# Designing a minibinder for a DUF4352 domain-containing protein

The target is a DUF4352 domain-containing protein from unclassified Frondihabitans.

Target sequence: MHVSDIQSVEGKGNGIGEISGPAIRFDVTVTNDGSTAVALDTAVVNVTSGAAKTPADELVSVRTGFPTSVAPGKSATAVYTFTLAKADRKDVGISFDYRAGTPVVAFTGNVPD

Starting binder: SNYNWKKKILGESEELLILRIILLLISLRRVILLKAKSEEETEEKFEKYLEEIKGIKDPLEILEKIQEFIKEVKSQ

This is the structural model for those sequences.
Amino acid sequence: MHVSDIQSVEGKGNGIGEISGPAIRFDVTVTNDGSTAVALDTAVVNVTSGAAKTPADELVSVRTGFPTSVAPGKSATAVYTFTLAKADRKDVGISFDYRAGTPVVAFTGNVPD
Amino acid sequence: SNYNWKKKILGESEELLILRIILLLISLRRVILLKAKSEEETEEKFEKYLEEIKGIKDPLEILEKIQEFIKEVKSQ
């Protein structure tokens, strides 16, 4: 799993309970280097901020989503957008969790202004 | 700006398992909300799922159940 193209955007909330505001947008790419299909139907991506690991809200209405599986030798990319105030962009974690029996993969860093 | 991002495999400490459960529950609520007609309907469905895991003590079993719920909601 790889995270790329992290951008600061103005997030537009369009779904029930979604609030527009400063956001980060990024790509998540899963590559299947194995010999069997990898199920992604339960895959979740989350963003946390700071040492307290405070969860950020996702704008789900604009997520592109993953296919239900990725075949051997193939990749899939989904685009995610999370609201995140500019003051909260230190020690940001982006986590990928696709299976309970497998450890979570996380990326941590600062989002540039 | 500096993109010094570090890849990390999160371990199985009690704190990390609790965080993982919280994040999965947040994700479950998001999927329910996407399918729902209102926030009230979302809360009703979410509470029913919470009741199904009430009393389960094994964190891995809780994680597996929440993932099953996410799959179920996505299929509706």

All structures and binding effects here are computer predictions, not laboratory measurements.

## The tryptophan loop and the helical face

Problem: Trial 1 takes the starting binder as the reference. What follows from the substitutions W5I, in an early loop, and L23Q, in helix 1?

Solution: The predicted effect is strongly negative, and the variant cannot be placed reliably on the target. In the reference, W5 nestles among target I6, V92, I94 and F107 to V111, while L23 lies against target N46, T48 and P55. A smaller side chain at the first site or a polar one at the second could weaken hydrophobic packing.

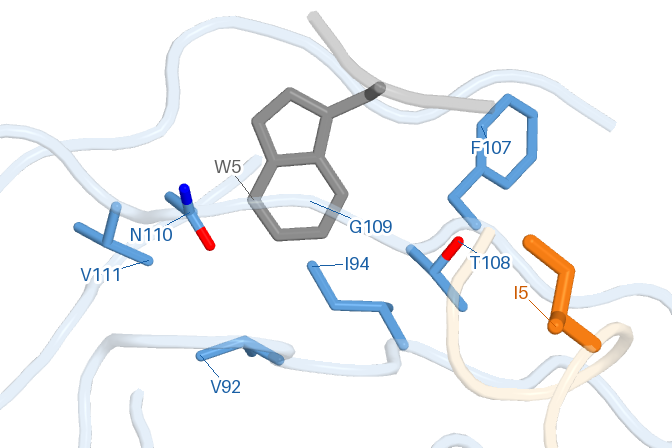
W5I is overlaid on the reference pose near target V92, I94 and F107, with the old side chain gray, the new one orange and target residues blue. Throughout, dashed lines are the polar contacts of just the one model drawn; a bond that most other predictions lack is treated as absent in the text.

Problem: Trial 2 combines I9L, in the binder's strand, with Q67F and K71R in helix 3. How does it fare?

Solution: The predicted effect is positive, and this becomes the reference. L9 touches target V105 instead of P103. F67 gives up glutamine's hydrogen bonds but spreads over target T42 and D97 to A100, and R71 keeps the salt bridge to target D41. Binder L63 and I70 also join the interface. Broader nonpolar contact may explain the gain, though no single substitution can be credited.

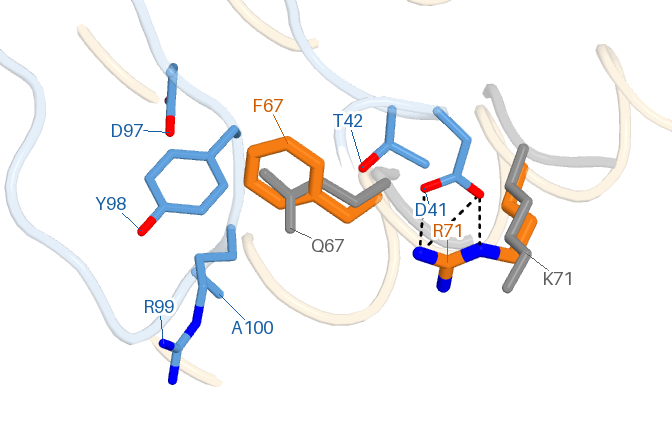
Q67F and K71R are shown with target D41, T42 and D97 to A100.

Problem: What happens in trial 3, with K8M in the strand, R30N in helix 1 and F67Y?

Solution: A large negative effect is predicted. M8 keeps its backbone pairing with target A106, and Y67 adds hydrogen bonds to target D97 and R99. However, N30 loses arginine's salt bridge to target E58 and hydrogen bond to N46, while binder L60 and E64 leave target A100. The new bonds apparently do not compensate.

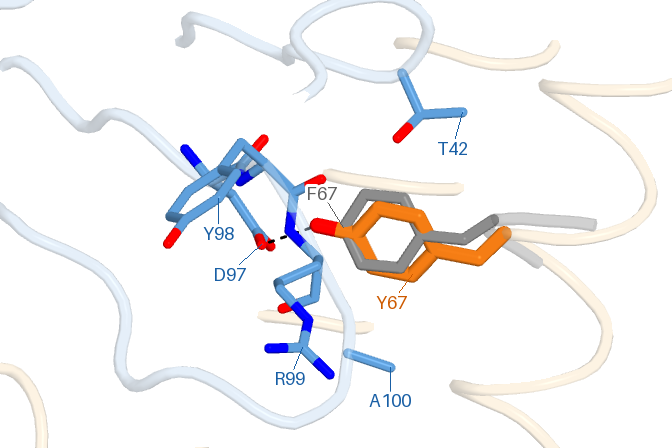
F67Y is shown with target T42 and D97 to A100.

Problem: Trial 4 joins F67Y to L23A and a loop substitution, K37H. What is the result?

Solution: The predicted effect is strongly negative, with no dependable binding arrangement. K37 only grazes target I16, so it has little contact to lose. Likelier causes are alanine's short reach toward target T48 and P55, or the hydroxyl added at binder position 67.

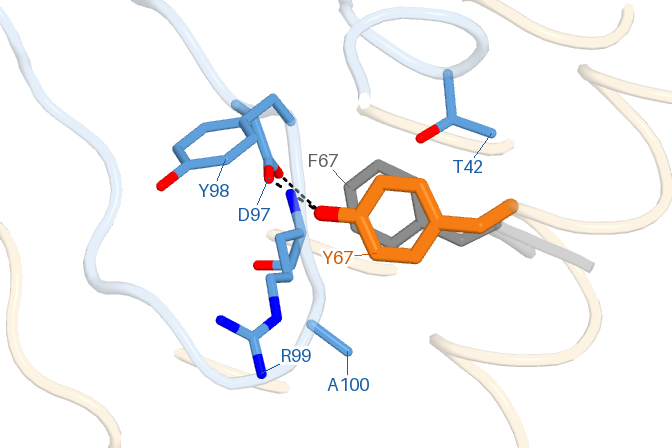
F67Y appears beside target T42, D97, Y98, R99 and A100.

Problem: Trial 5 makes R20K and R30H in helix 1. How does predicted binding respond?

Solution: The effect is sharply negative, and the modelled binder's position becomes uncertain. In the reference, R20 forms a salt bridge with target D97 and hydrogen bonds to the backbone of target R99 and T102. Lysine retains the charge but lacks arginine's branched bonding group. Histidine, shorter and mostly neutral, is also unlikely to reproduce R30's bridge to target E58.

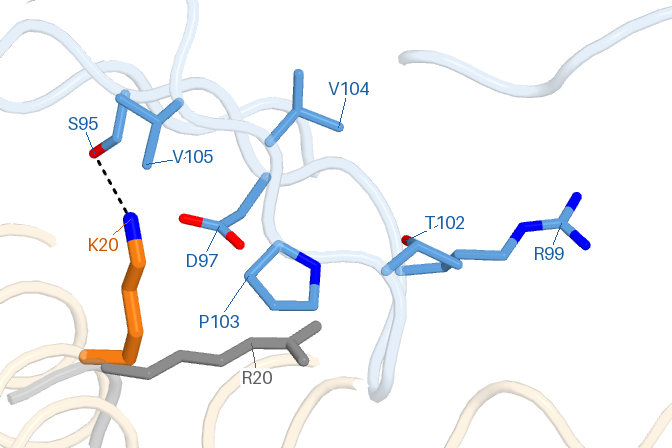
R20K is shown with target D97, R99, T102 and V104.

Problem: What do K8S, R30L and L33S do together in trial 6?

Solution: Their predicted effect is strongly negative, leaving no trustworthy complex to inspect. Leucine cannot supply R30's polar bonds to target N46 and E58. Further along helix 1, serine removes the hydrophobic side chain that meets target I16. Both losses may contribute.

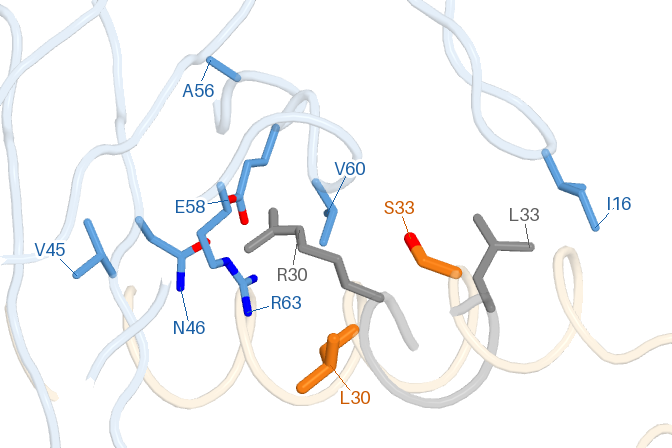
R30L and L33S are overlaid on the reference pose near target I16, N46, E58 and V60.

## The strand edge and neighbouring helices

Problem: Trial 7 tries K7R in the strand, E39D in helix 2 and I70A in helix 3. Where does it land?

Solution: The prediction is strongly negative. R7 keeps contact with target F107 but loses V105. The shorter D39 no longer bonds to the backbone of target G17, although A70 still touches target T42. Binder S27 and R30 also lose their hydrogen bonds to target N46, suggesting that the disturbance spreads.

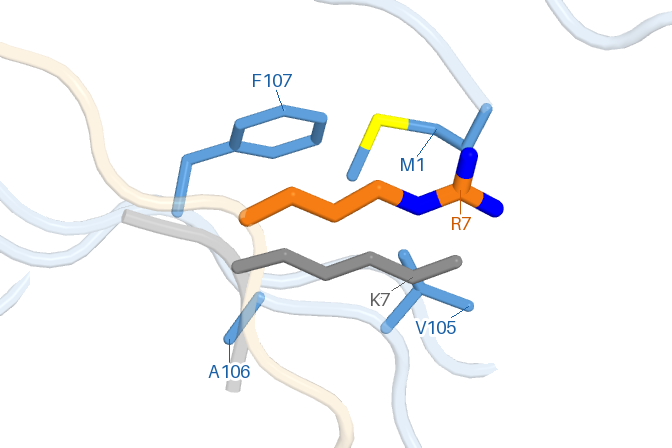
K7R is shown with target M1, V105, A106 and F107.

Problem: How do K6R in the strand, L19F in helix 1 and F67R fare in trial 8?

Solution: The predicted effect is negative by a wide margin. R6 adds a hydrogen bond to target T108, F19 still meets target K53, and R67 gains a salt bridge to target D97. Meanwhile, binder L23, E39 and L60 lose contacts with target T48, G17 and A100, respectively. These shifts do not clearly explain so large a decline.

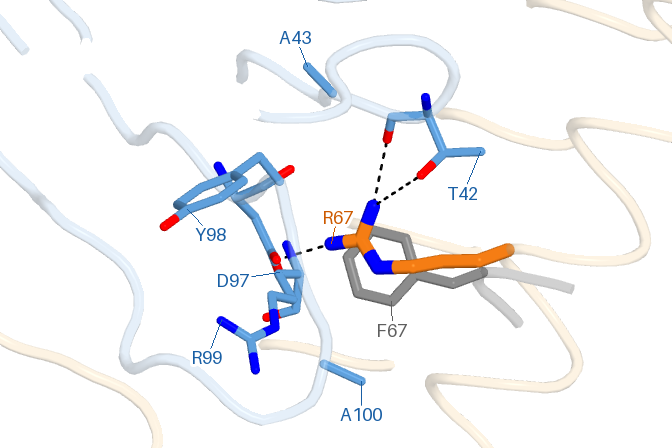
F67R is shown with target T42, A43 and D97 to A100.

Problem: Trial 9 combines K6S with S27N and L33A in helix 1. What is the outcome?

Solution: A negative effect is predicted. S6 preserves the backbone bond to target T108, which needs no particular side chain. N27 still touches target V44 but loses serine's hydrogen bond to N46, and A33 falls short of target I16. Binder L23 also loses its backbone bond to target N46, so helix 1 may sit less snugly.

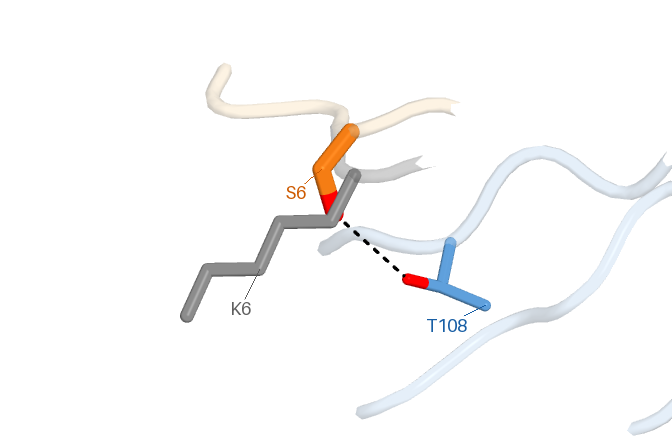
K6S is shown beside target T108.

Problem: What comes of L23R and R71H in trial 10?

Solution: The predicted effect is strongly negative. R23 only brushes the target, giving up leucine's close fit against target N46, T48 and P55. H71 trades the salt bridge to target D41 for a hydrogen bond and leaves T42. Alongside the glutamine and alanine variants, this suggests that position 23 suits a sizeable hydrophobic residue, though it never changes alone.

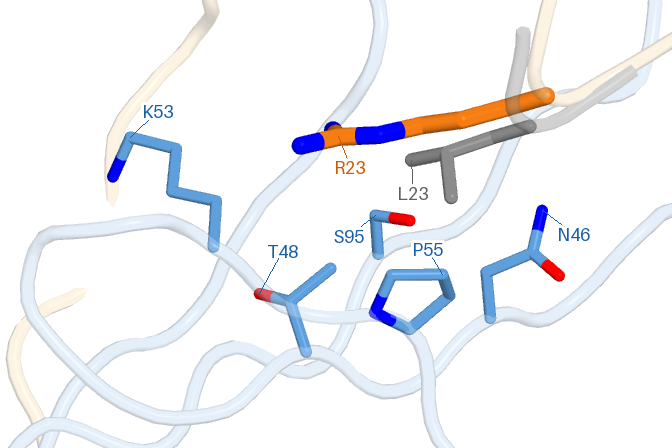
L23R is shown with target N46, T48, K53 and P55.

Problem: Trial 11 pairs K8E with L34Q in helix 1. Which way does the prediction move?

Solution: The predicted effect is positive, making this the reference. K8 sits near the like-charged target K53, and E8 removes that pairing while keeping the backbone bond to target A106. Q34 touches target V60, as leucine does. Relief of repulsion is plausible but unproven: no new salt bridge appears, and the earlier K8M and K8S variants also remove the charge yet fare poorly, both with R30 replaced.

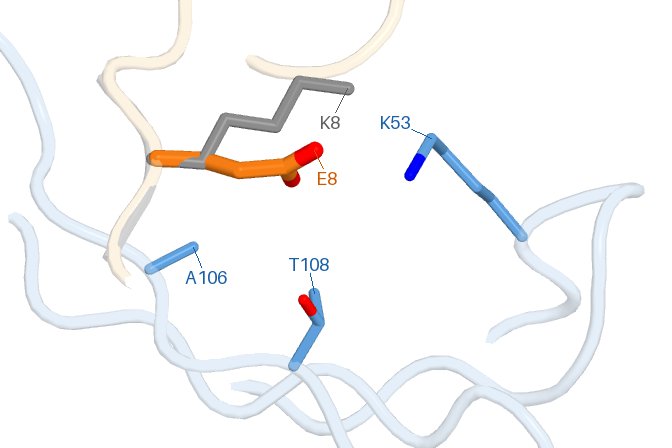
K8E is shown with target K53, A106 and T108.

## Helix 3 and the binder's periphery

Problem: What do L60M and F67K, both in helix 3, bring in trial 12?

Solution: The predicted effect is about neutral, so the reference stays. K67 gains a salt bridge to target D97 and hydrogen bonds to the backbone of target T42 and D97. M60 only skims target A100, and binder L63 and I70 lose their contacts. Polar gains may offset lost packing, though the arginine variant in trial 8 shows that this bridge guarantees nothing.

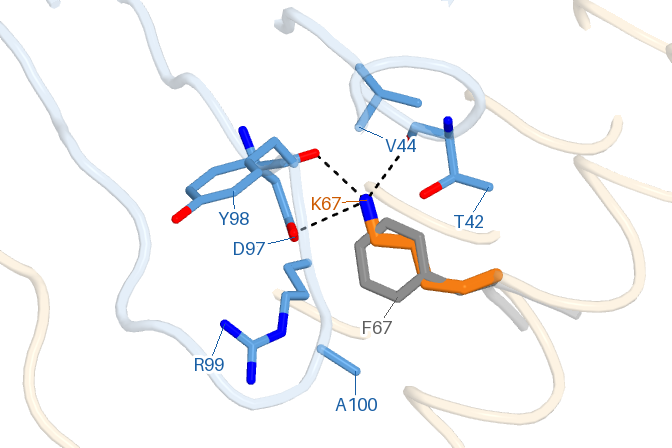
F67K is shown with target T42, V44 and D97 to A100.

Problem: Trial 13 makes N4G in the early loop and K45R in helix 2. What is their effect?

Solution: It is predicted to be positive, and both are carried into the reference. Position 4 only grazes target T108 before and after, and position 45 has no persistent target contact. The contacts do not explain the gain, although glycine might let the loop beside binder W5 settle more easily.

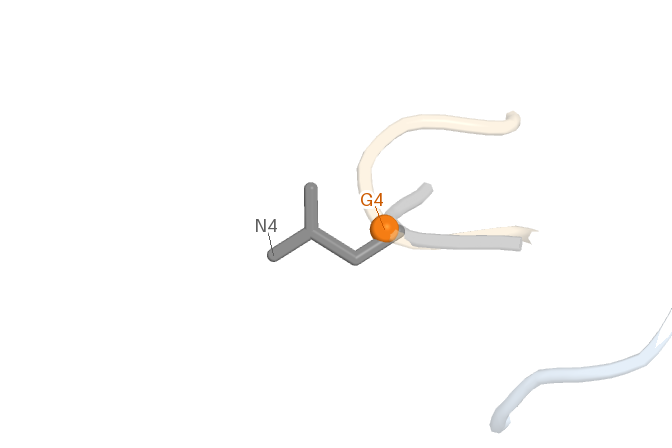
N4G is shown, with no target residue near enough to draw.

## The aromatic sites and the helix 1 arginines

Problem: How does trial 14, with W5Y and S27N, compare?

Solution: The predicted effect is negative. Y5 retains target I6 and F107 but loses the rest of tryptophan's contacts, including V92, I94 and a hydrogen bond to the backbone of N110. N27 again lacks the bond to target N46. Like isoleucine, tyrosine may be too small to replace tryptophan.

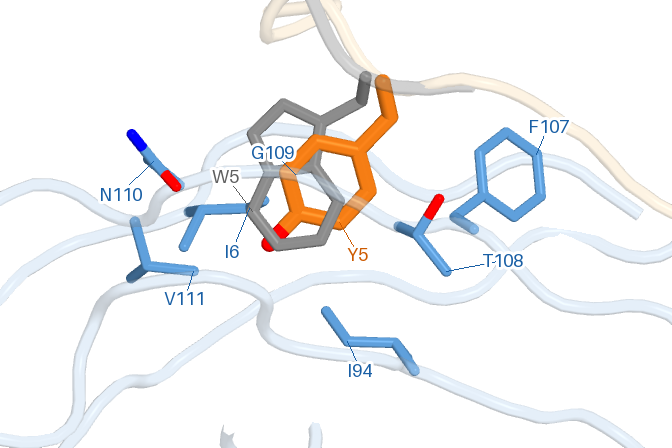
W5Y is shown with target I6, I94 and F107 to V111.

Problem: What results from K6M and F67N in trial 15?

Solution: A strongly negative effect is predicted, and no reliable placement emerges. Methionine could in principle keep the backbone bond to target T108. Suspicion therefore leans toward asparagine, which has neither phenylalanine's broad face nor lysine's reach and charge for the patch around target D97.

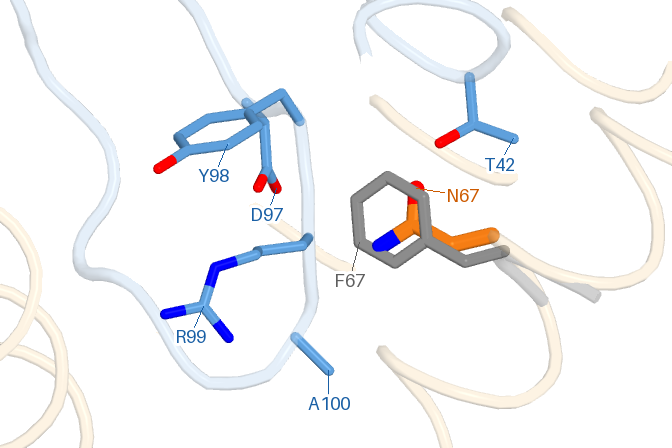
F67N is overlaid on the reference pose near target T42 and D97 to A100.

Problem: Trial 16 combines R20Y with L63I in helix 3. What happens?

Solution: The predicted effect is heavily negative. I63 still meets target A100. Y20 hydrogen bonds to target D97 and G101, but loses the salt bridge and the bonds to the backbone of target R99, A100 and T102. Binder W5 also pulls away from target I6, V92 and I94. Together with the lysine variant, this suggests that both arginine's charge and its shape matter.

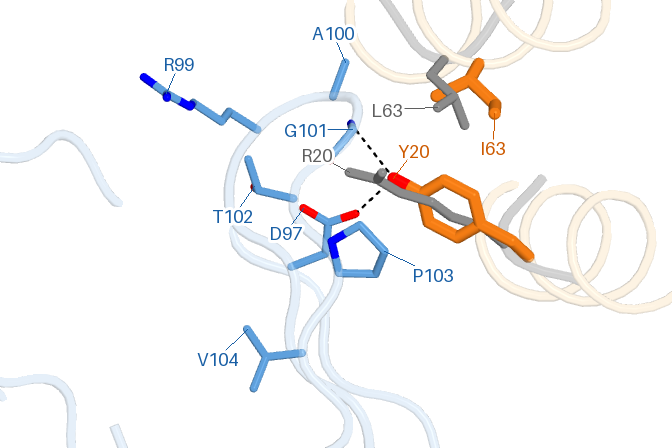
R20Y and L63I are shown with target D97 and R99 to V104.

Problem: What do K7N and R30L do in trial 17?

Solution: Their predicted effect is negative. N7 keeps lysine's contacts with target M1, V105 and F107, although neighbouring binder L9 loses V105. L30 escapes the like charge of target R63, but forfeits the bonds to target N46 and E58 and only brushes V60. Those lost bonds are the likelier cause.

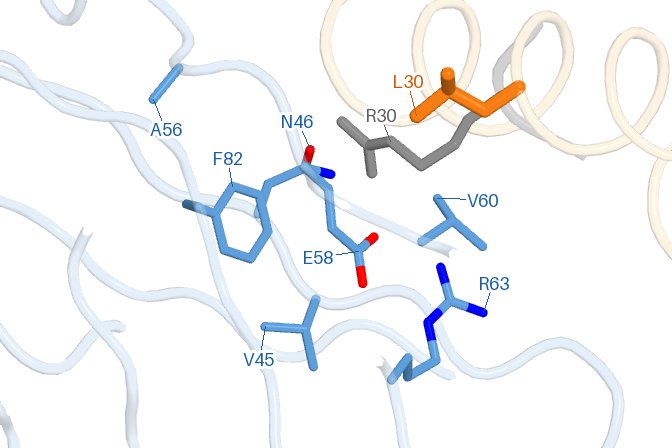
R30L is shown with target N46, E58, V60 and R63.

## What this target wants from a binder

The best design comes from trial 13. It carries N4G, K8E, I9L, L34Q, K45R, Q67F and K71R, and is predicted to be far better than the start.

Final binder: SNYGWKKELLGESEELLILRIILLLISLRRVILQKAKSEEETEERFEKYLEEIKGIKDPLEILEKIFEFIREVKSQ

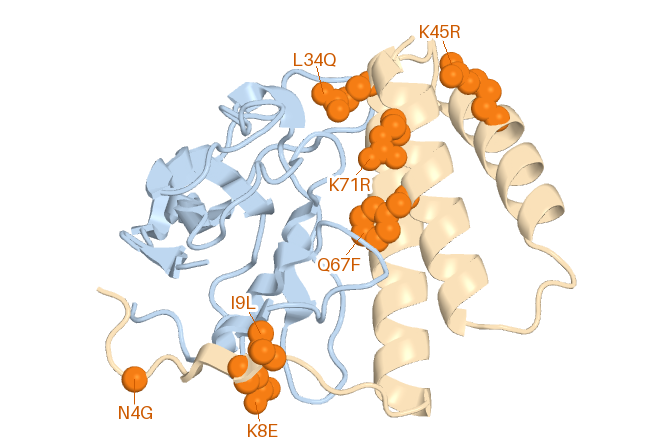
The final complex shows the target in pale blue and the binder in pale orange, with side chains that differ from the start as orange spheres.

The predictions favor a binder strand paired through its backbone with target V104, A106 and T108, preceded by a large tryptophan at position 5. At binder position 8, near target K53, they lean toward glutamate over lysine.

On helix 1, they favor arginine at 20 for target D97 and the adjoining loop, and at 30 for target N46 and E58. Leucines at 23 and 33 supply hydrophobic contact, while a small serine at 27 bonds to target N46. On helix 3, phenylalanine at 67 covers target T42 and D97 to A100, with lysine a possible alternative, and arginine at 71 pairs with target D41.

The predictions argue against shrinking W5, making L23 small or polar, replacing R20 or R30, or accepting new hydrogen bonds at the expense of surrounding contacts. Because every trial combines substitutions, each preference remains an inference.